Designing a minibinder against aspartate/glutamate leucyltransferase

The target is an aspartate/glutamate leucyltransferase from unclassified Gammaproteobacteria, or possibly one domain of it. Its sequence is: MTSETSIRLYQSPEQPCDYLPGQIAGSQFIDPSLALSTSLYSMLAAYGFRRSGSQIYRPMCQNCSACIATRLSVSHFTPSRNQRRILKKNSDVRLSIQTASYNDERYELYCRYQQSRHAGGTMADSTPADFSNFLMSDWCETKFFEYRITGKLAAVAVTDFLETGFSAVYTFFDPELSARSLGVFSVLQQIEEAKKREMQWLYLGYWIEQCRKMSYKTNYQPLEGFIEDRWQTIAQKKIKP

The starting design is a 64-residue minibinder: MKLKFKTPPIDEEIMKKYKKPNLTEEDFKELFEDLLKQTGDEQEAKNIFKILLFLLGYPNYKMF

Predicted complex (target, then binder):
């Protein structure tokens, strides 16, 4: 039985692609006047859309289809040997799941992360209002997965709660703790929490096969990509020794 | 779910005009006026305005 819901989309102006030199990028945006809900967002995630602030969009490029929305099956996930090593390395990390909101501690960590990753960019000068408006919305059930080491905040994973699972929206961490692989640790914790809640999916954002910095997403199996309007299996890429 | 597209894309020339650093309140007003002139529809202009501000790096700005 096919459910029919008409949703107006807007195609963004074309811009040079930030990931693939020589390509032209564009995005489809959901009608900003549409009353959004967790139910509608959950359906849109299944069509390859993601949230940033209050906007929902997906890549839609005229002559390029390289940006693939991804999700993993949490019920069928088994950690790899390397992933188990990362879990063990972080056994002193304590997870607390909190309602998303501003506080100075979260904002200070966010600013340190932004400065280390985006020096000189507009995000490096984020205000408290920018923090709130970028990471949260009035309509979305967003929680912060907070990770503490000896009581000190080490990482935050911004997590949207859908009817069908979680969306891993954004993760920021103490740049001086890079050896802990807190980004991977957080994904593994999001998977475990989704499994405990008997949810189906963890949405991981967009993957570009040609972009080696994104290849790590294929380490979470079984992985699906939204290709030609269908979810299809994405095999893990083998790495030769 | 069945998706219905608005056929014409957002005008690239309008975005080019405003793709510059440090947009001012006057720039935002002018942008909205340009969109009203182009679309002839206040709600459509508001929708496109919100999307363009997001793309231009001003997701927090509220005119309405």
């Amino acid at each position: 039985m096919t459910s029919e819901t008409s949703i107006r989309l807007y195609q963004s102006p074309e811009q040079p692609c930030d990931y693939l030199p020589g390509q032209i990028a564009g995005s489809q945006f959901i009608d900003p006047s549409l009353a959004l809900s967790t139910s509608l967002y959950s359906m849109l995630a299944a069509y390859g859309f993601r949230r940033s602030g209050s906007q929902i969009y997906r890549p839609m490029c005229q002559n390029c289809s390289a940006c693939i929305a991804t999700r993993l099956s949490v019920s069928h996930f088994t950690p790899s040997r390397n992933q188990r090593r990362i879990l063990k390395k972080n056994s002193d990390v304590r997870l607390s799941i909190q309602t998303a909101s501003y506080n100075d501690e979260r904002y200070e960590l966010y600013c340190r992360y932004q400065q280390s990753r985006h020096a000189g960019g507009t995000m490096a000068d984020s205000t408290p209002a920018d923090f709130s408006n970028f990471l949260m919305s009035d309509w979305c059930e967003t929680k912060f997965f907070e990770y503490r080491i000896t009581g000190k905040l080490a990482a935050v994973a911004v997590t949207d709660f859908l009817e069908t699972g979680f969306s891993a929206v954004y993760t920021f961490f103490d740049p001086e703790l890079s050896a802990r692989s807190l980004g991977v640790f957080s994904v593994l914790q999001q998977i475990e929490e989704a499994k405990k809640r008997e949810m189906q999916w963890l949405y991981l954002g967009y993957w570009i096969e040609q972009c080696r910095k994104m290849s790590y997403k294929t380490n979470y199996q079984p992985l699906e990509g939204f290709i030609e309007d269908r979810w299809q299996t994405i095999a893990q890429k083998k790495i030769k020794p | 779910m069945k998706l219905k597209f608005k056929t014409p894309p957002i005008d690239e020339e309008i975005m080019k005009k405003y793709k510059k650093p440090n947009l001012t309140e006057e720039d935002f007003k002018e942008l909205f006026e340009d969109l009203l002139k182009q679309t002839g529809d206040e709600q459509e202009a508001k929708n496109i305005f919100k999307i363009l501000l997001f793309l231009l790096g001003y997701p927090n700005y509220k005119m309405f």

The site centres on a strand near the target's N-terminus, including Arg8 and Tyr10, the following loop at Pro13, and a patch around Phe29 and Pro32. The binder pairs its first strand with that strand and lays its third helix across the patch. All structures and binding effects here come from computation, not experiment.

What, is the predicted effect on binding of changing the binder's Phe5 to His, Ile10 to Leu and Lys19 to Arg? None. Position 5 trades contact with target Leu9 for a hydrogen bond to Gln28. Leu10 keeps only target Pro13, and Arg19 loses the hydrogen bond to target Gln15. New backbone bonds along the strand may offset these losses, but the edits are not kept.

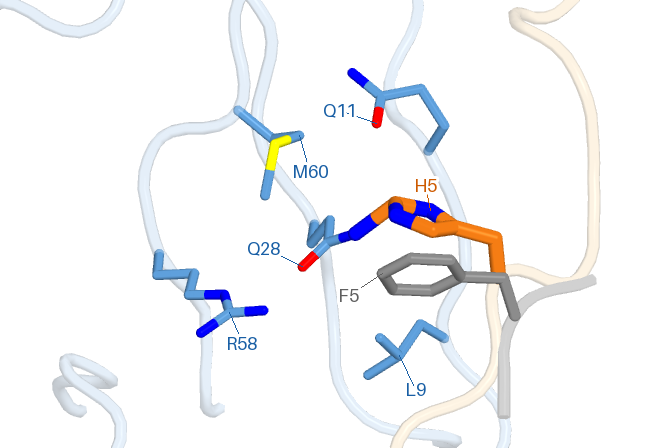
Phe5 to His, with the old side chain in gray, the new one in orange, and target residues including Leu9 and Gln28 in blue. The close-ups each come from a single predicted structure, whose polar contacts are dashed; only those that persist from model to model count as bonds in the text.

Does Leu55 to Phe in the binder improve binding, or is it a liability? It's a predicted liability. In the third helix, leucine rests against target Phe29, whereas phenylalanine meets Pro13 and Gln15. Binder Ile10 loses its hold on target Gln11 and Pro13, suggesting that the larger ring crowds it out.

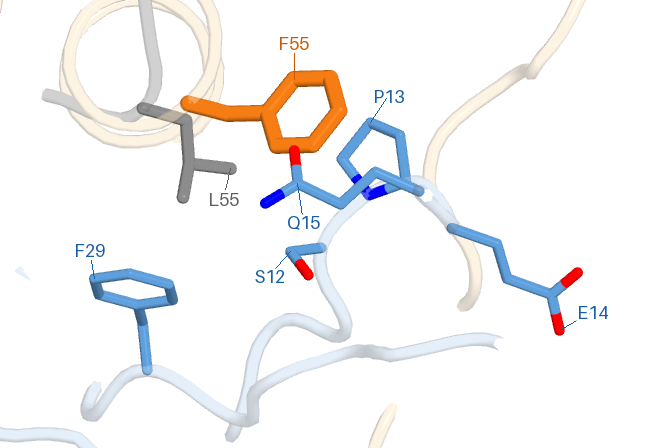
Leu55 to Phe, with target Pro13, Gln15 and Phe29.

How is binding expected to compare with the best design so far when binder Lys50 becomes Arg? It is likely comparable. Both side chains reach from the third helix to target Pro32. Arginine adds a hydrogen bond to that proline's backbone, with no evident benefit.

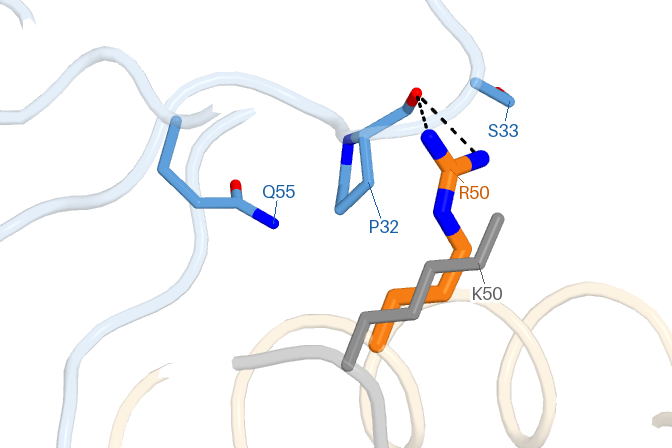
Lys50 to Arg, with target Pro32, Ser33 and Gln55.

What happens to binding in the binder's Asn47 to Leu mutant? It is predicted to fall sharply. Asparagine, in the third helix, hydrogen bonds to target Tyr10 and Asp31, while the mutant cannot be placed reliably on the target. Leucine is similar in size but cannot make those bonds, which probably explains the loss.

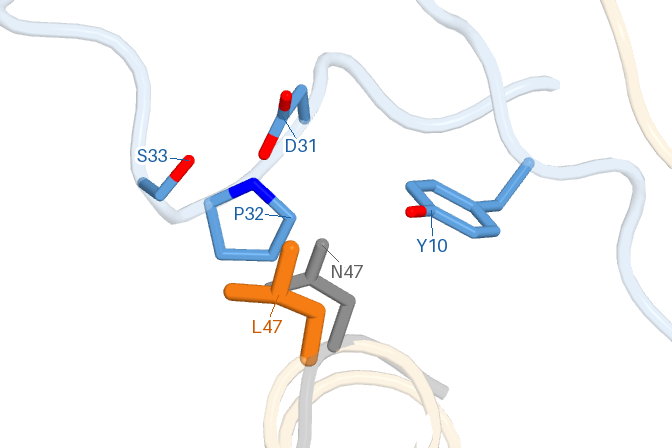
Asn47 to Leu, with target Tyr10, Asp31 and Pro32.

What happens if we go with Ile10 to Glu in the binder? Predicted binding gets much weaker. Isoleucine, in the loop after the strand, nestles against target Tyr10, Gln11 and Pro13. With glutamate no convincing complex emerges, plausibly because burying a charge against those rings is costly.

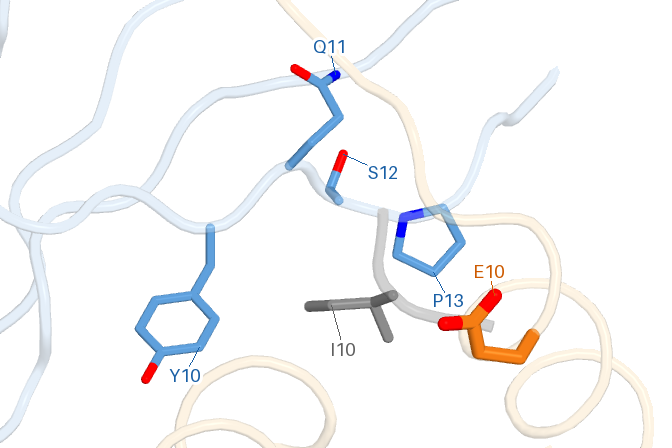
Ile10 to Glu, laid onto the earlier design's pose, with target Tyr10, Gln11 and Pro13.

What is the computed consequence for binding of changing binder Lys50 to Ile? None. Isoleucine still touches target Pro32, and binder Pro59 gains contact with target Asn133. Since lysine, arginine and isoleucine fare alike, position 50 seems not to need a charge.

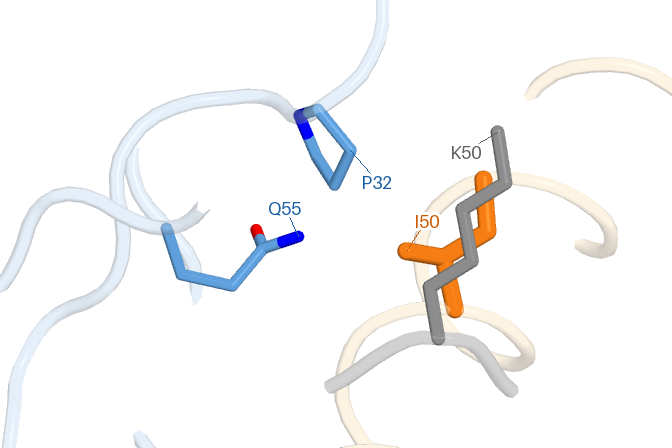
Lys50 to Ile, with target Pro32 and Gln55.

Does the binder edit Glu44 to Asp help or hurt? It improves predicted binding, and this mutant becomes the best design so far. The shorter acid, in the third helix, keeps the salt bridge to target Arg8 and the hydrogen bond to Tyr10, perhaps giving up less flexibility to make them. Elsewhere, binder Lys2 gains a salt bridge to target Glu4, and binder Pro59 meets target Asn133.

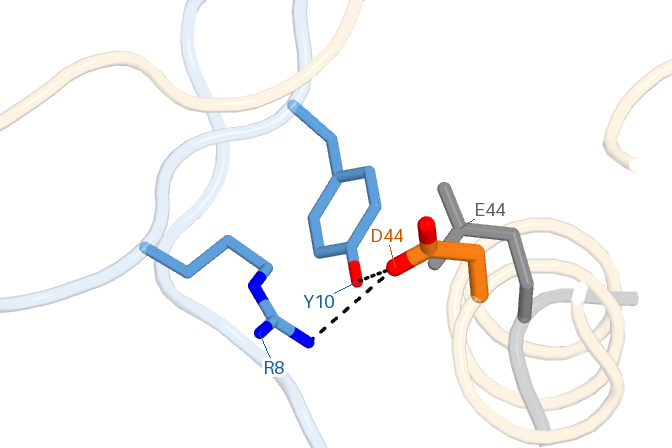
Glu44 to Asp, with target Arg8 and Tyr10.

With Asp44 carried forward, what is the expected outcome of changing binder Asn47 to Asp? Binding is likely to be severely impaired. Aspartate hydrogen bonds to target Tyr10 and Ser33, but puts a negative charge beside Asp31, to which asparagine can donate a hydrogen bond. Binder Asp44 also loses its bond to target Tyr10. Together with the leucine mutant, this points to a need for a hydrogen bond donor.

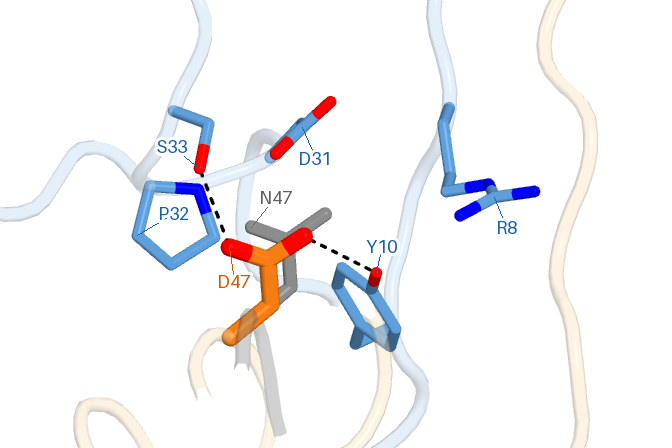
Asn47 to Asp, with target Tyr10, Asp31 and Ser33.

What happens to binding when the binder combines Pro9 to Tyr, Met15 to Leu and Gln38 to Glu? It is predicted to go down. Strand position 9 still touches target Gln11, position 15 in the first helix still touches target Pro13, and position 38 in the second helix has no lasting contact either way. Contacts shift near the binder's N-terminus, but nothing singles out a cause.

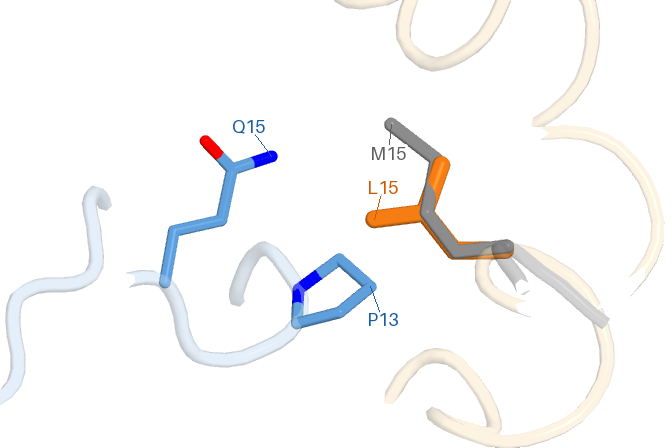
Met15 to Leu, with target Pro13 and Gln15.

What if we go with Leu52 to Val in the binder? Modelled binding is roughly unchanged. Valine still reaches target Pro13 from the third helix, so a smaller nonpolar side chain appears sufficient. The design retains leucine.

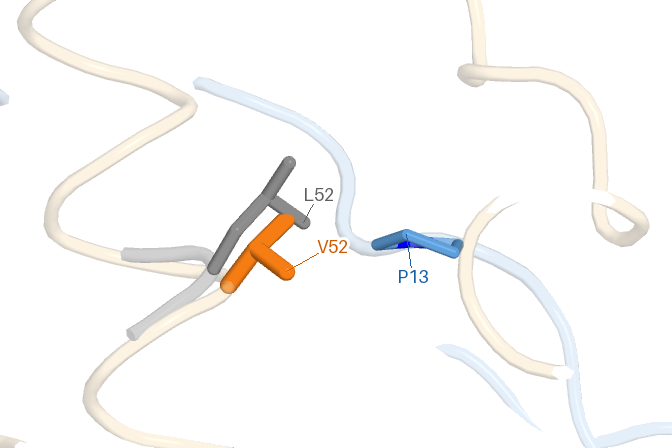
Leu52 to Val, with target Pro13.

Which word describes predicted binding after changing binder Ile51 to Val? Decline. Isoleucine, in the third helix, spans target Tyr10, Phe29 and Pro32. Valine is a carbon shorter and no longer reaches Tyr10, probably leaving a gap in this nonpolar cluster.

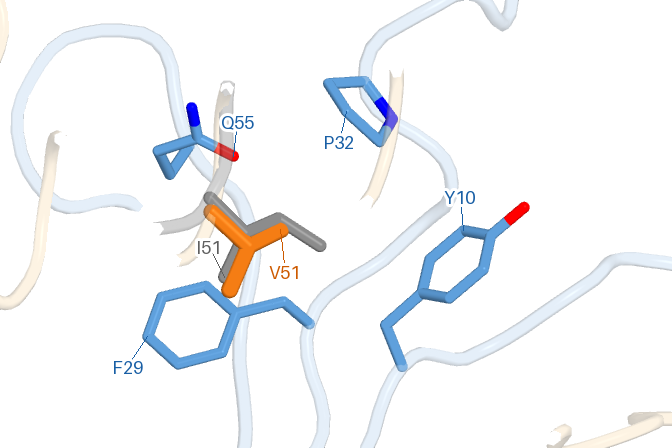
Ile51 to Val, with target Tyr10, Phe29 and Pro32.

Are the binder edits Pro9 to Leu, Ile51 to Met and Leu55 to Asp together an improvement or a liability? They are a large predicted liability. The original residues touch target Gln11 and the cluster around Phe29, while the mutant has no dependable bound arrangement. Putting charged Asp55 beside target Phe29 is a plausible cause, though the edits cannot be separated.

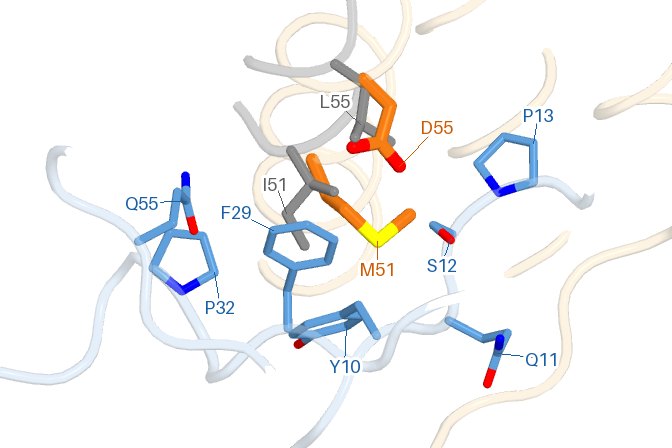
Ile51 to Met and Leu55 to Asp, with target Tyr10, Pro13, Phe29 and Pro32.

How is the binder's Met1 to Pro mutant expected to bind relative to the best design so far? Likely about as well. Methionine lies against target Ile7, Met43 and Tyr47, whereas proline finds no regular partner. These contacts at the tip of the chain apparently contribute little.

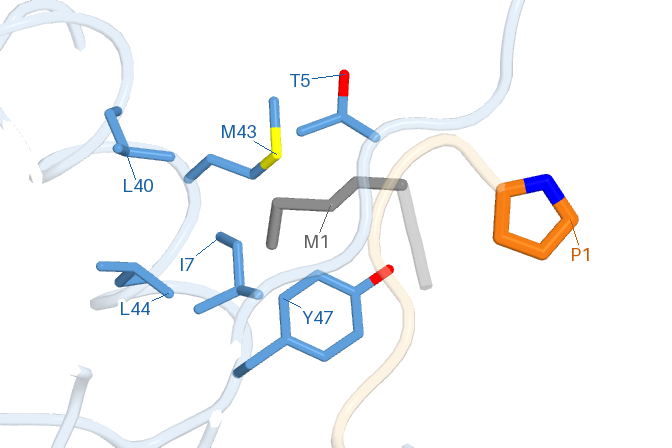
Met1 to Pro, with target Ile7, Met43 and Tyr47.

What happens to binding with the binder edits Lys6 to Asp, Pro9 to Tyr and Glu12 to Gln? It is predicted to go up, and all three are carried forward. On the strand, Asp6 replaces a positive charge beside target Arg8 with a salt bridge, and its backbone bonds to target Ile7 and Leu9. Tyr9 keeps the contact with target Gln11. In the first helix, Gln12 removes a negative charge near target Glu14 and hydrogen bonds to its backbone. Better charge matching may explain the gain, but this mutant alone cannot divide the credit.

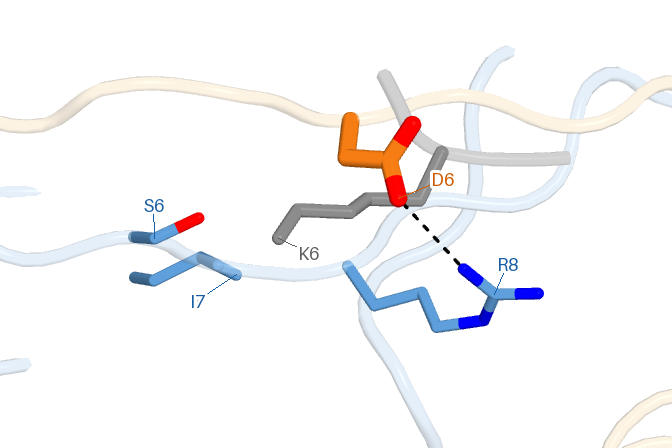
Lys6 to Asp, with target Ser6, Ile7 and Arg8.

What happens if we change binder Gln12 back to Glu? Predicted binding gets weaker. Glutamate still touches target Pro13, but loses the backbone hydrogen bond to Glu14 and brings like charges together again. This isolates position 12 and supports a contribution from glutamine, which stays.

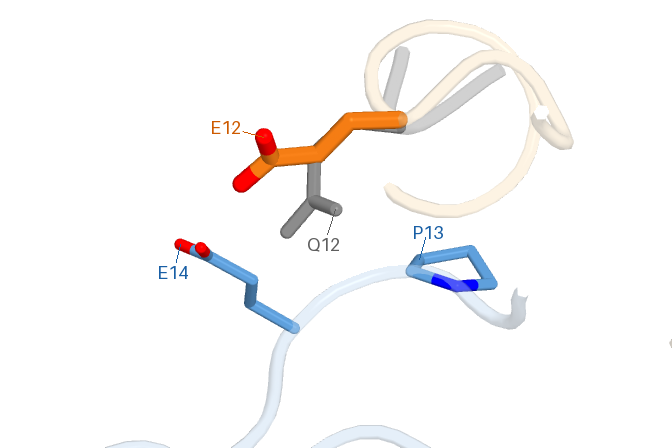
Gln12 to Glu, with target Pro13 and Glu14.

What is the modelled binding consequence of changing binder Pro8 to Leu? Improvement. Leucine keeps the contacts with target Arg8, Tyr10 and Gln11 and adds a backbone hydrogen bond to Leu9. Proline lacks a backbone NH, so replacing it probably completes the strand pairing. Binder Thr7 loses some contacts, while binder Phe5 gains one with target Leu44. Leu8 joins the best design so far.

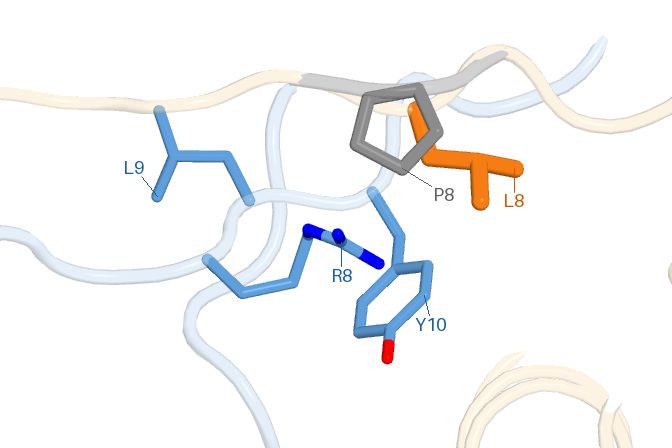
Pro8 to Leu, with target Arg8, Leu9 and Tyr10.

Does Lys2 to Tyr in the binder strengthen binding or weaken it? Neither; it's predicted to be neutral. Tyrosine keeps the strand's backbone bond to target Thr5, loses that to Ser3 and leans against Thr2, apparently an even trade.

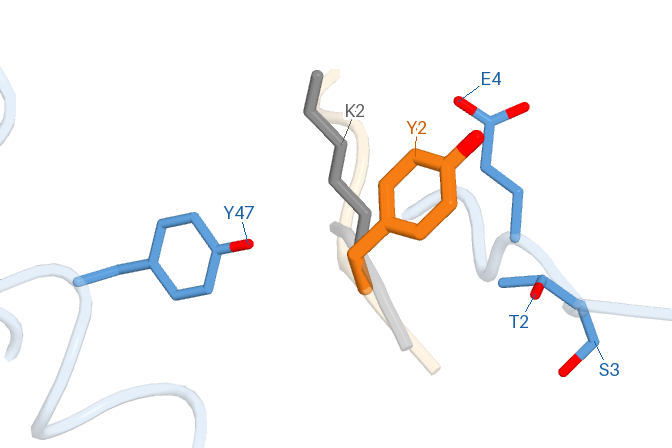
Lys2 to Tyr, with target Thr2, Ser3 and Glu4.

What is the expected outcome of the binder edits Asp6 to Leu, Tyr9 to His and Ile10 to Ala? Binding is likely far weaker than in the best design so far. Leu6 preserves the strand pairing but loses the salt bridge to target Arg8. His9 still touches target Gln11, while Ala10 no longer fills the space against target Tyr10 and Gln11. The losses at positions 6 and 10 could both matter, but neither is isolated.

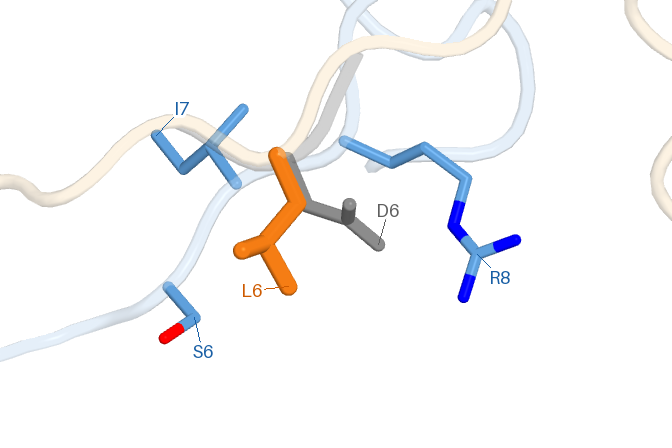
Asp6 to Leu, with target Ser6, Ile7 and Arg8.

The best design overall carries Lys6 to Asp, Pro8 to Leu, Pro9 to Tyr, Glu12 to Gln and Glu44 to Asp. It is predicted to bind far better than the start, with a confidently modelled interface. Its sequence is: MKLKFDTLYIDQEIMKKYKKPNLTEEDFKELFEDLLKQTGDEQDAKNIFKILLFLLGYPNYKMF

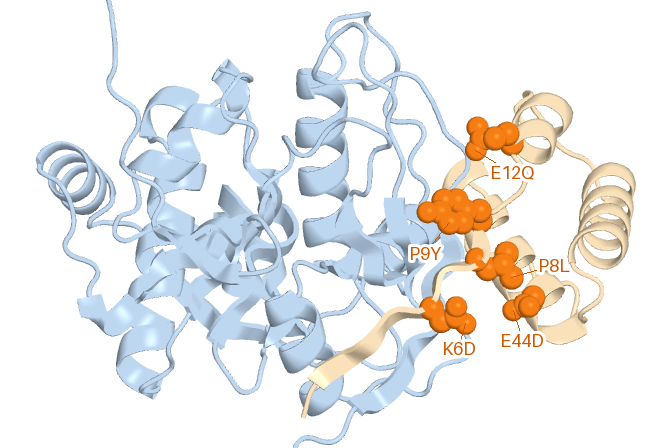
The final complex, with the target in pale blue, the binder in pale orange and side chains that differ from the start as orange spheres.

What does this target want from a binder? The predictions favor a strand that pairs along target Ser3 to Gln11, with leucine rather than proline at binder position 8. They also favor matched charges: aspartate at binder position 44 facing target Arg8, and neutral glutamine at position 12 beside target Glu14. Binder Asp6 also pairs with target Arg8, though its separate benefit, like that of Tyr9, is unproven. Binder Asn47 appears especially important, bridging target Tyr10 and Asp31 as neither leucine nor aspartate does.

Around target Tyr10, Pro13, Phe29 and Pro32, the predictions favor closely fitting nonpolar side chains: isoleucine at binder positions 10 and 51, and leucine at 55. They argue against an acid at 10, 12 or 47, a shorter side chain at 51 and a bulky ring at 55. Binder positions 1, 2, 50 and 52 tolerate the edits tried, without gaining from them.